# Shaping a nanobody against a Bacteroidota nucleotidyltransferase

The target is a nucleotidyltransferase from Bacteroidota: MDQKSALEIGRKFLILLLQHEYPVKQMYLYGSYARGNHHKDSDIDLAIILNELPDPFQTQVNLLKLTWKFDTRVEPHPFDEKDFASTNPVIKEILRTGIEISA

The starting nanobody, numbered sequentially along its chain: QVQLQESGGGLVQTGGSLRLSCKASGRISRFLMMAWSRQAPGKQREFVASIDIDFGLTYYSGSVKGRFTVSRDNAKETVYLQMNDLKPEDSAVYYCAALQPIRLGGRREVNEYWGRGTQVTVSS

The predicted pose of the binder on its target:
Amino acid sequence: MDQKSALEIGRKFLILLLQHEYPVKQMYLYGSYARGNHHKDSDIDLAIILNELPDPFQTQVNLLKLTWKFDTRVEPHPFDEKDFASTNPVIKEILRTGIEISA
Amino acid sequence: QVQLQESGGGLVQTGGSLRLSCKASGRISRFLMMAWSRQAPGKQREFVASIDIDFGLTYYSGSVKGRFTVSRDNAKETVYLQMNDLKPEDSAVYYCAALQPIRLGGRREVNEYWGRGTQVTVSS
Repeated sequence: MDQKSALEIGRKFLILLLQHEYPVKQMYLYGSYARGNHHKDSDIDLAIILNELPDPFQTQVNLLKLTWKFDTRVEPHPFDEKDFASTNPVIKEILRTGIEISA
Repeated sequence: QVQLQESGGGLVQTGGSLRLSCKASGRISRFLMMAWSRQAPGKQREFVASIDIDFGLTYYSGSVKGRFTVSRDNAKETVYLQMNDLKPEDSAVYYCAALQPIRLGGRREVNEYWGRGTQVTVSS
């Protein structure tokens, strides 16, 4: 599977999240698919920036359960918009190498 | 199989401090996140604080922000909750939780682990 296919899967997952009324502000493809060094077992890493994230634990559980009926290669990572900042080294790398996904 | 064990609860006066510990039987570096929740008698369990393991981000409920701090010690496989300026409303059983991703034949699943809880009682 190539990067273009991973981006399309990400776009479909964004649509699914919006249908489930998640307050998604932004989404990025990051990790090996974004960098172009993926292999057959690579996750499709999606950073999901939400307007608010009052219960990160339950949100992570719920997002992972959505992937079970969608595409289990998707690894969703929720972030509160207020905390998604380049001062975090991992987020800085997402902003540097990630690809923004829009519906 | 991962086990989580909370400790450090007890009786404390209003304005006091406690430090809770949650020790994991396995490596916490393998979790997506660890979290603290609490449940007072007759109330639903509510989120208190969490730490994302890979990103190092910490999150707090509005009721505890500025008073509580979550942290970790990877060498001890332990997550802490430092509770300052305690109020009677903070009285509850505090539970530690963790999410662990698991791969089964290239498929992705997640295990959700919960501790037995530790009682915190704040007297006026």

Every structure and effect described here rests on computed predictions of the interface, not on measurement.

## Around target Phe57 and the binder's CDR3

The first step changes binder Ala35 to Thr and Glu109 to Ile. Ala35 rests on target Phe57, while Glu109 grazes target Trp68. The predicted grip is about as tight as before, so the starting design remains the template, the best design so far and the base for the next step. Both new residues keep the old contacts.

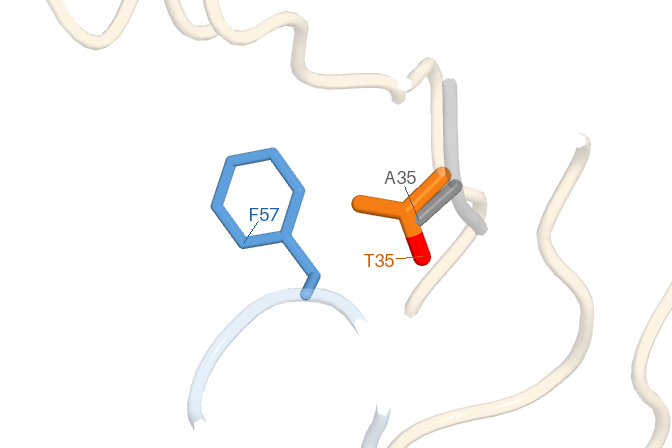
Ala35 to Thr beside target Phe57, with the old side chain gray, the new one orange and the target blue. Throughout, dashed lines are the polar contacts of just the one model drawn; the discussion ignores those that don't recur across predictions.

Next come Arg108 to Leu and Glu112 to Gln in CDR3. Arg108 forms salt bridges with target Asp43 and Glu75, and Glu112 touches target Phe57. The modelled complex appears about as stable as the template, and neither replacement is kept. Leu108 lies against target Leu64 and Thr72, and Gln112 adds target Val61, so new packing may offset the lost charge pairs.

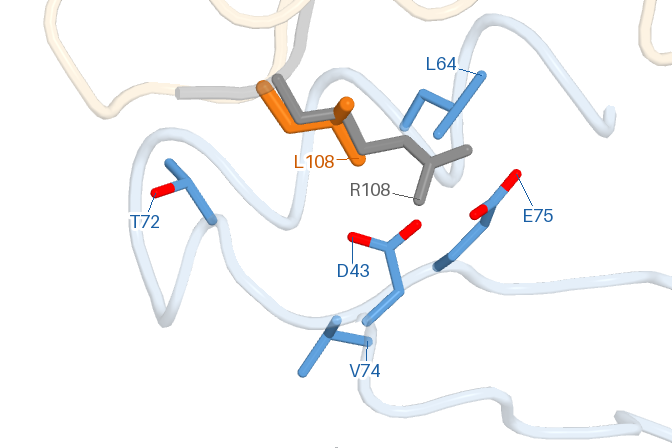
Arg108 to Leu among target Asp43, Leu64, Thr72 and Glu75.

This step combines Leu99 to Arg, Arg107 to Leu and Arg108 to Phe. Binder Leu99 nestles against target Phe57, Gln60 and Val61, and both arginines lie by target Thr72. Predicted binding shows a large decrease. No reliable pose emerges; a charge at the largely nonpolar site of Leu99 is one possible cause.

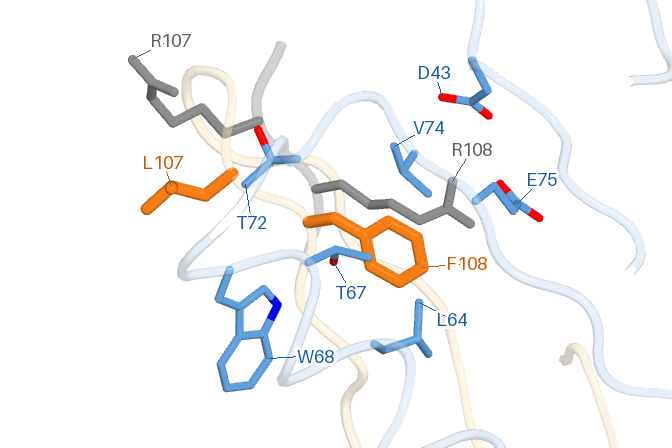
Arg108 to Phe and Arg107 to Leu, laid onto the template's pose near target Leu64, Trp68 and Thr72.

## CDR2 and the neighbouring contacts

Now binder Phe55 goes to Leu, Leu57 to Lys and Ala97 to Val. Phe55 touches target His77, Phe79, Val90 and Ile94; Leu57 shares target Phe79, and Ala97 meets target Phe57. The variant is predicted to be a far worse binder than the template. It cannot be placed with confidence. A lost ring, an added charge or crowding could each disturb these hydrophobic contacts.

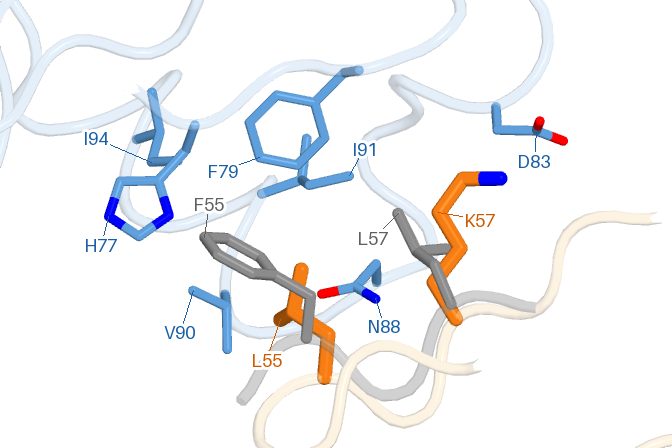
Phe55 to Leu and Leu57 to Lys, laid onto the template's pose by target His77, Phe79 and Val90.

Here Tyr59 to Phe and Leu99 to Asp are examined. Binder Tyr59 spans target Leu53, Pro56 and Asp83, while Leu99 leans on target Phe57. Computed binding is greatly diminished, with no dependable pose. Burying a carboxylate is costly, although the missing tyrosine hydroxyl may also matter.

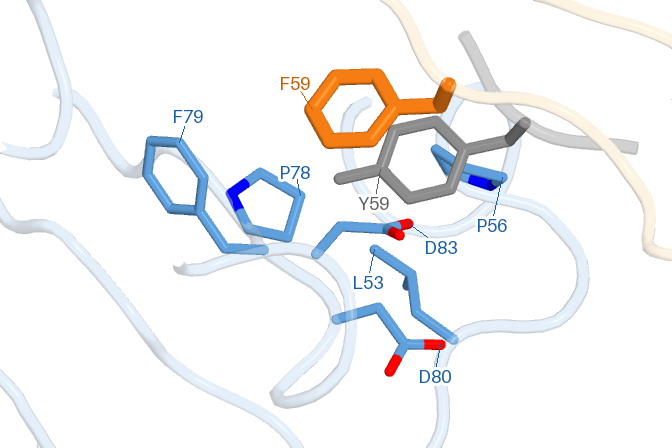
Tyr59 to Phe near target Leu53, Pro56 and Asp83.

The next replacements are Met33 to Val, Leu99 to Trp and Arg108 to Asn. Met33, in CDR1, covers target Pro56 and Phe57; Leu99 shares that ring, and Arg108 pairs with two target acids. This is a much weaker predicted hit than the template. Its placement is uncertain, but tryptophan may be too bulky for the space leucine fills.

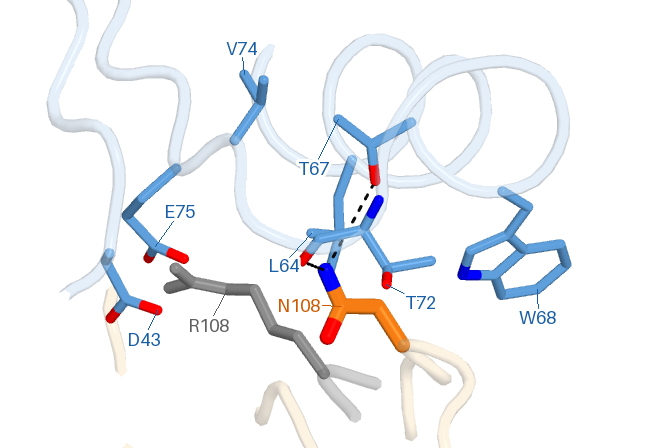
Arg108 to Asn near target Asp43, Thr72 and Glu75.

Binder Tyr59 to Leu comes with Arg103 to Tyr. Tyr59 reaches from target Leu53 to Asp83, and Arg103 forms a salt bridge with target Asp43. The predicted grip is looser than before. Leu59 keeps only target Pro56, Tyr103 finds no lasting partner, and binder Arg108 also loses target Asp43. Reduced packing and lost charge pairing probably both contribute.

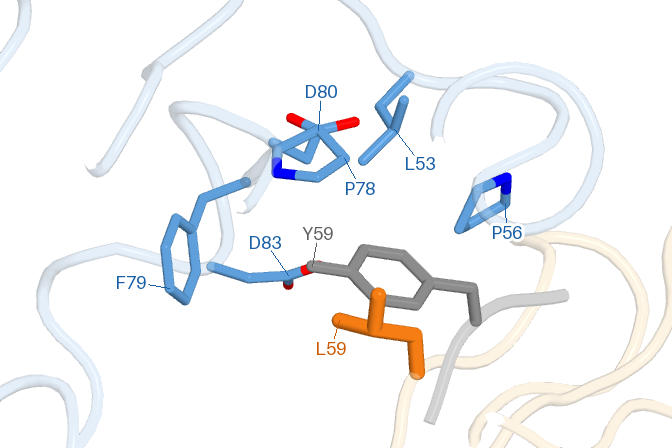
Tyr59 to Leu beside target Leu53, Pro56 and Asp83.

Met33 to Leu and Leu99 to Arg alter two binder residues that touch target Phe57. The modelled complex appears far less stable than the template and has no trustworthy pose. Since methionine to leucine is chemically mild, the arginine is the likelier cause.

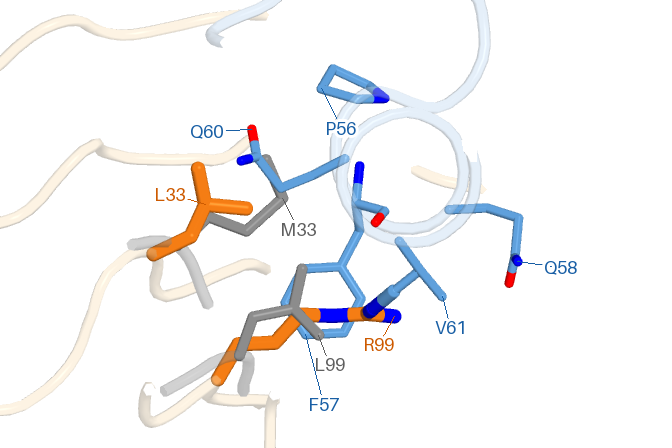
Leu99 to Arg and Met33 to Leu around target Pro56, Phe57, Gln60 and Val61.

The following step makes Ala35 to Tyr, Asp54 to Tyr and Tyr59 to Val. In the binder, Ala35 meets target Phe57, Asp54 brushes target Val90 and Tyr59 covers target Pro56. Computed binding falls steeply. Without a credible pose, crowding at position 35 and lost reach at 59 remain guesses.

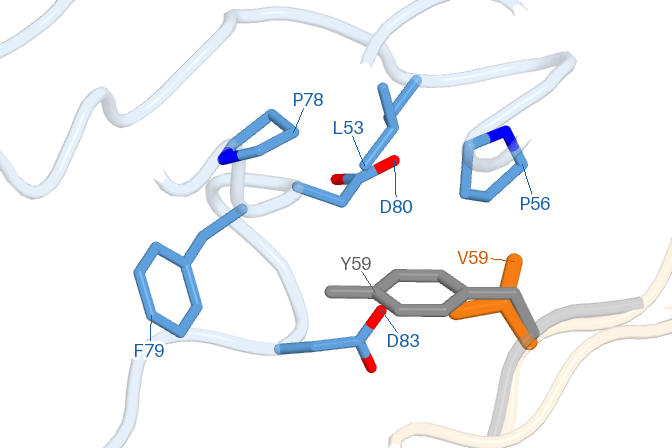
Tyr59 to Val, laid onto the template's pose near target Leu53, Pro56 and Asp83.

Leu57 to Glu and Arg108 to Ser follow. Binder Leu57 lies on target Phe79, and Arg108 pairs with target Asp43 and Glu75. The variant is expected to be a much worse binder. Glu57 hydrogen-bonds to target Asn88, while Ser108 touches target Thr72 and makes a backbone hydrogen bond with target Trp68. These contacts apparently cannot repay the lost packing and salt bridges.

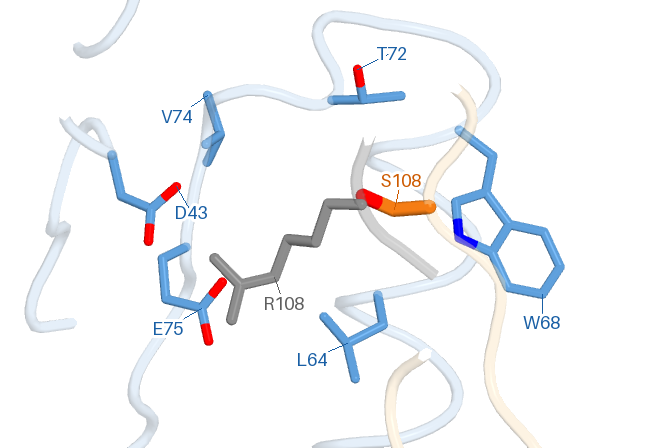
Arg108 to Ser among target Asp43, Trp68, Thr72 and Glu75.

## CDR1, CDR3 and the target helix

Here the replacements are Met33 to Tyr, Tyr59 to His and Arg107 to Tyr. Binder Met33 and Tyr59 share target Pro56, and Arg107 skims target Thr72. Predicted binding is diminished. Tyr33 adds target Gln60 and His59 hydrogen-bonds to target Asp83, but position 59 loses target Leu53 and binder Trp114 leaves target Phe57. Tyr107 has no stable partner. The lost packing may outweigh the gains.

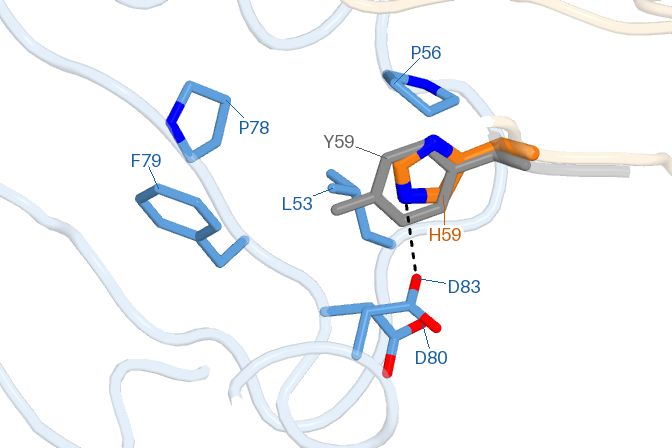
Tyr59 to His near target Leu53, Pro56 and Asp83.

Met33 to Ile is paired with Asp54 to Leu. Binder Met33 covers target Pro56 and Phe57, while Asp54 only just reaches target Val90. The result is a stronger predicted hit and becomes the template. Both positions keep their contacts, but binder Phe55 gains target Ile91, and binder Arg103 and Arg108 hydrogen-bond to the backbone of target Asp41. The loops may settle differently, though the local contacts do not show which replacement is responsible.

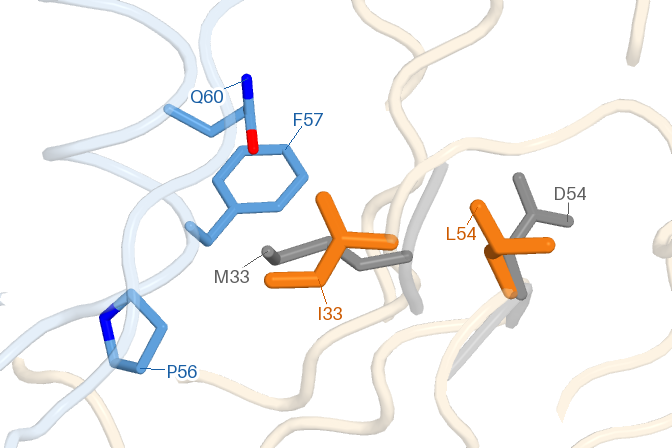
Met33 to Ile and Asp54 to Leu, with target Pro56, Phe57 and Gln60.

Next are Leu32 to Phe, Ala35 to Asp and Arg103 to Ser. Binder Leu32 touches target Gln60, Ala35 meets target Phe57, and Arg103 holds target Asp41 and Asp43. The computed grip is looser. Phe32 shifts to target Leu64, Glu75 and His77, Asp35 sits near target Asp55, and Ser103 makes no lasting contact. Repulsion between the aspartates and the missing salt bridge are plausible costs.

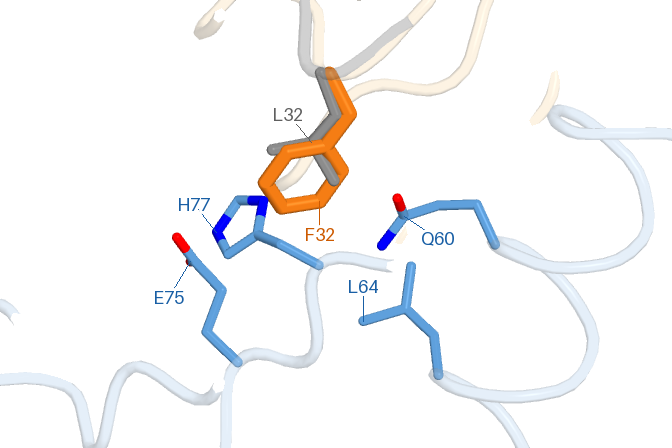
Leu32 to Phe among target Gln60, Leu64, Glu75 and His77.

This step joins Leu32 to Gln, Arg108 to Leu and Val110 to Ile. Binder Leu32 touches target Gln60, Arg108 engages target Asp41, Ser42, Asp43 and Arg73, and Val110 meets target Leu64. The modelled complex appears more stable, and all three replacements enter the template.

Gln32 adds a hydrogen bond to target Glu75. Leu108 and Ile110 both cover target Leu64 and Trp68, while binder Arg103 trades the backbone of target Asp41 for that of Thr72 and Val74. Fuller hydrophobic coverage of the helix probably helps, but the credit belongs to the combination.

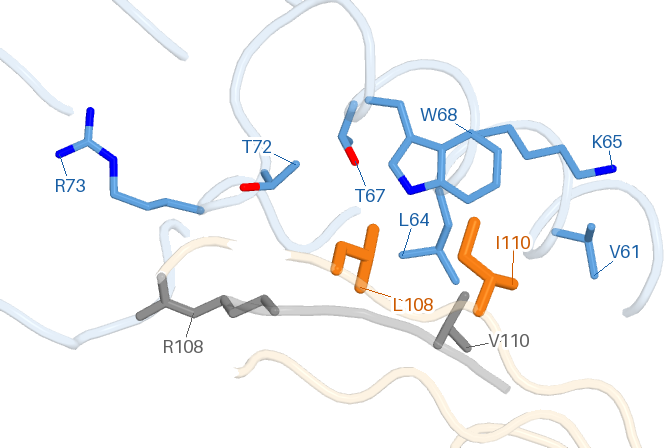
Arg108 to Leu and Val110 to Ile by target Leu64, Lys65, Trp68 and Thr72.

## Across the three binder loops

Now binder Leu54 goes to Tyr, Tyr59 to Phe and Leu108 to Thr. Leu54 grazes target Val90, Tyr59 touches target Leu53, Pro56 and Asp80, and Leu108 covers target Leu64, Trp68 and Thr72. Predicted binding decreases sharply. Tyr54 settles on target Val90, but Phe59 loses target Asp80, Thr108 keeps only a backbone hydrogen bond to target Trp68, and binder Gln32 loses its bond to target Glu75. Together these losses likely exceed the gain.

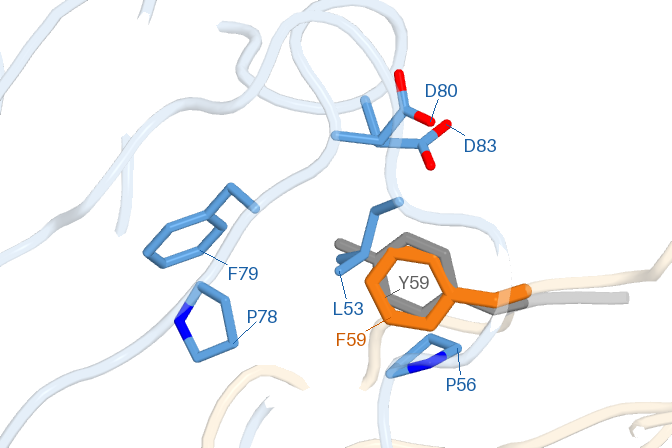
Tyr59 to Phe beside target Leu53, Pro56 and Asp80.

Ile53 to Leu and Leu104 to Asp change binder residues with no persistent target contact. The variant is predicted to bind about as well as the template, which stays. Neither new side chain engages the target, which probably explains the tolerance.

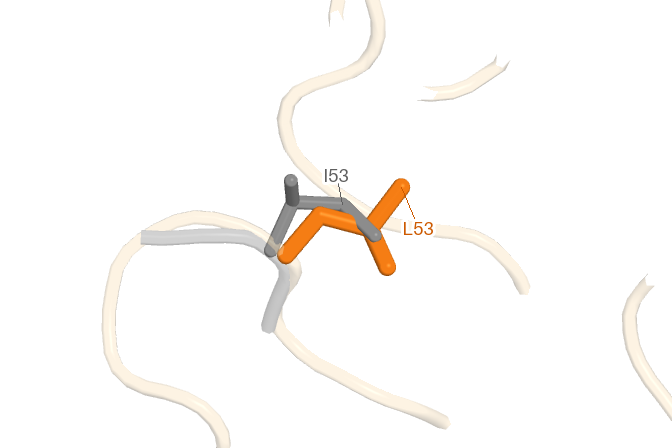
Ile53 to Leu, with no target residue near enough to draw.

Here Leu99 to Tyr accompanies Arg103 to Val. Binder Leu99 fits against target Phe57, Gln60 and Val61, and Arg103 now forms salt bridges with target Asp43 and Glu75. Computed binding is severely diminished, and no reliable pose remains. Excess bulk at 99, lost charge at 103 or both could be responsible.

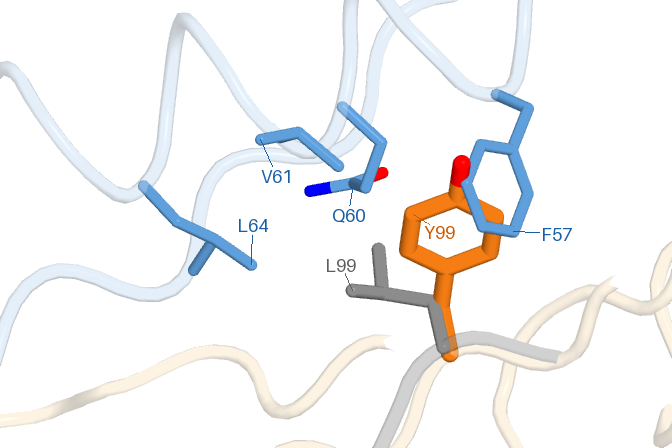
Leu99 to Tyr, laid onto the template's pose by target Phe57, Gln60, Val61 and Leu64.

Leu99 to Gly, again with Arg103 to Val, alters the same contacts. It gives a far weaker predicted hit than the template, with uncertain placement. Glycine may leave a cavity, but the shared valine could account for both this result and the previous one.

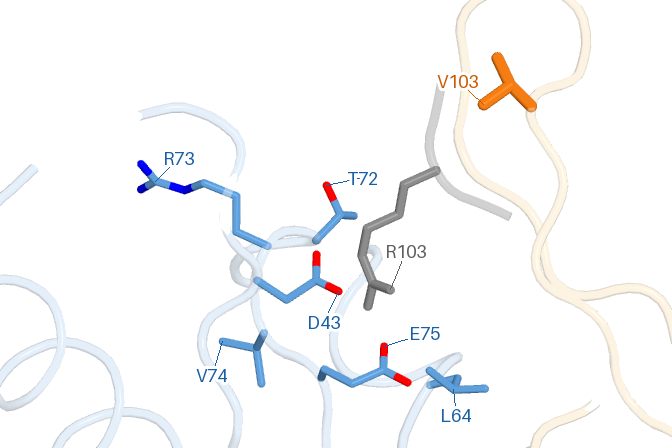
Arg103 to Val, laid onto the template's pose near target Asp43, Thr72, Val74 and Glu75.

Arg30 to Asn comes with Asp52 to Asn. Binder Arg30 has no regular target partner, while Asp52 hydrogen-bonds to target His77. The predicted grip is essentially unchanged, and the template stays. Neither asparagine holds the target, and binder Gln32 slips off target Gln60, suggesting that the lost contacts contribute little.

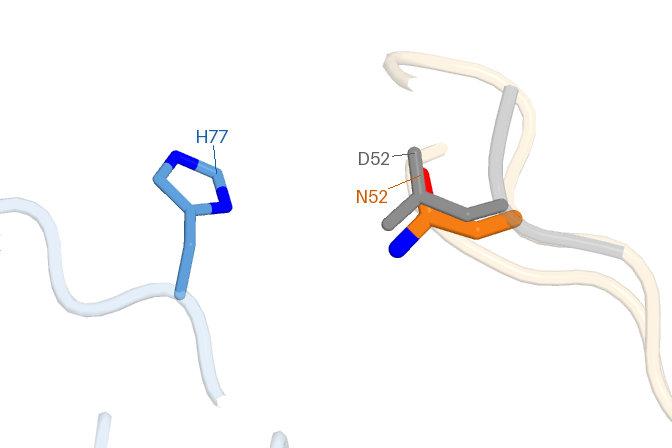
Asp52 to Asn beside target His77.

## The whole interface

The best design carries Leu32 to Gln, Met33 to Ile, Asp54 to Leu, Arg108 to Leu and Val110 to Ile. Its interface is confidently modelled, and it is predicted to bind far better than the start.

Its sequence is: QVQLQESGGGLVQTGGSLRLSCKASGRISRFQIMAWSRQAPGKQREFVASIDILFGLTYYSGSVKGRFTVSRDNAKETVYLQMNDLKPEDSAVYYCAALQPIRLGGRLEINEYWGRGTQVTVSS

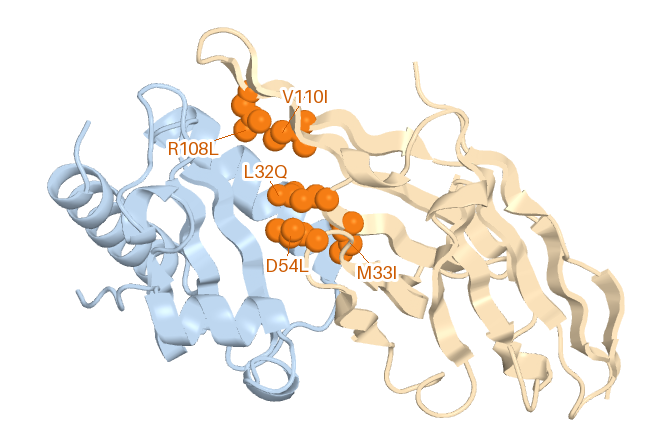
The final complex, with the target pale blue, the binder pale orange and side chains that differ from the start as orange spheres.

The predictions favor a snug, nonpolar fit around target Phe57, supplied by binder Ile33, Ala35, Ala97 and Leu99. Position 35 tolerates threonine, but every variant lacking Leu99 fares far worse, whether the newcomer is charged, aromatic or tiny. In CDR2 they favor Phe55 and Leu57 against target Phe79, and tyrosine at 59, where even the variants with phenylalanine lose ground.

In CDR3 they favor Arg103 facing target Asp43 and Glu75, with aliphatic Leu108 and Ile110 over target Leu64 and Trp68. Binder Gln32 offers target Glu75 a further polar partner, while binder positions 30, 52, 53, 104, 109 and 112 tolerate the replacements tried.

Because replacements always come in groups, these preferences are inferences. They argue against placing charge or bulky rings around target Phe57, charging binder position 57, putting a small polar residue at 108, or giving up binder Tyr59, Leu99 or Arg103.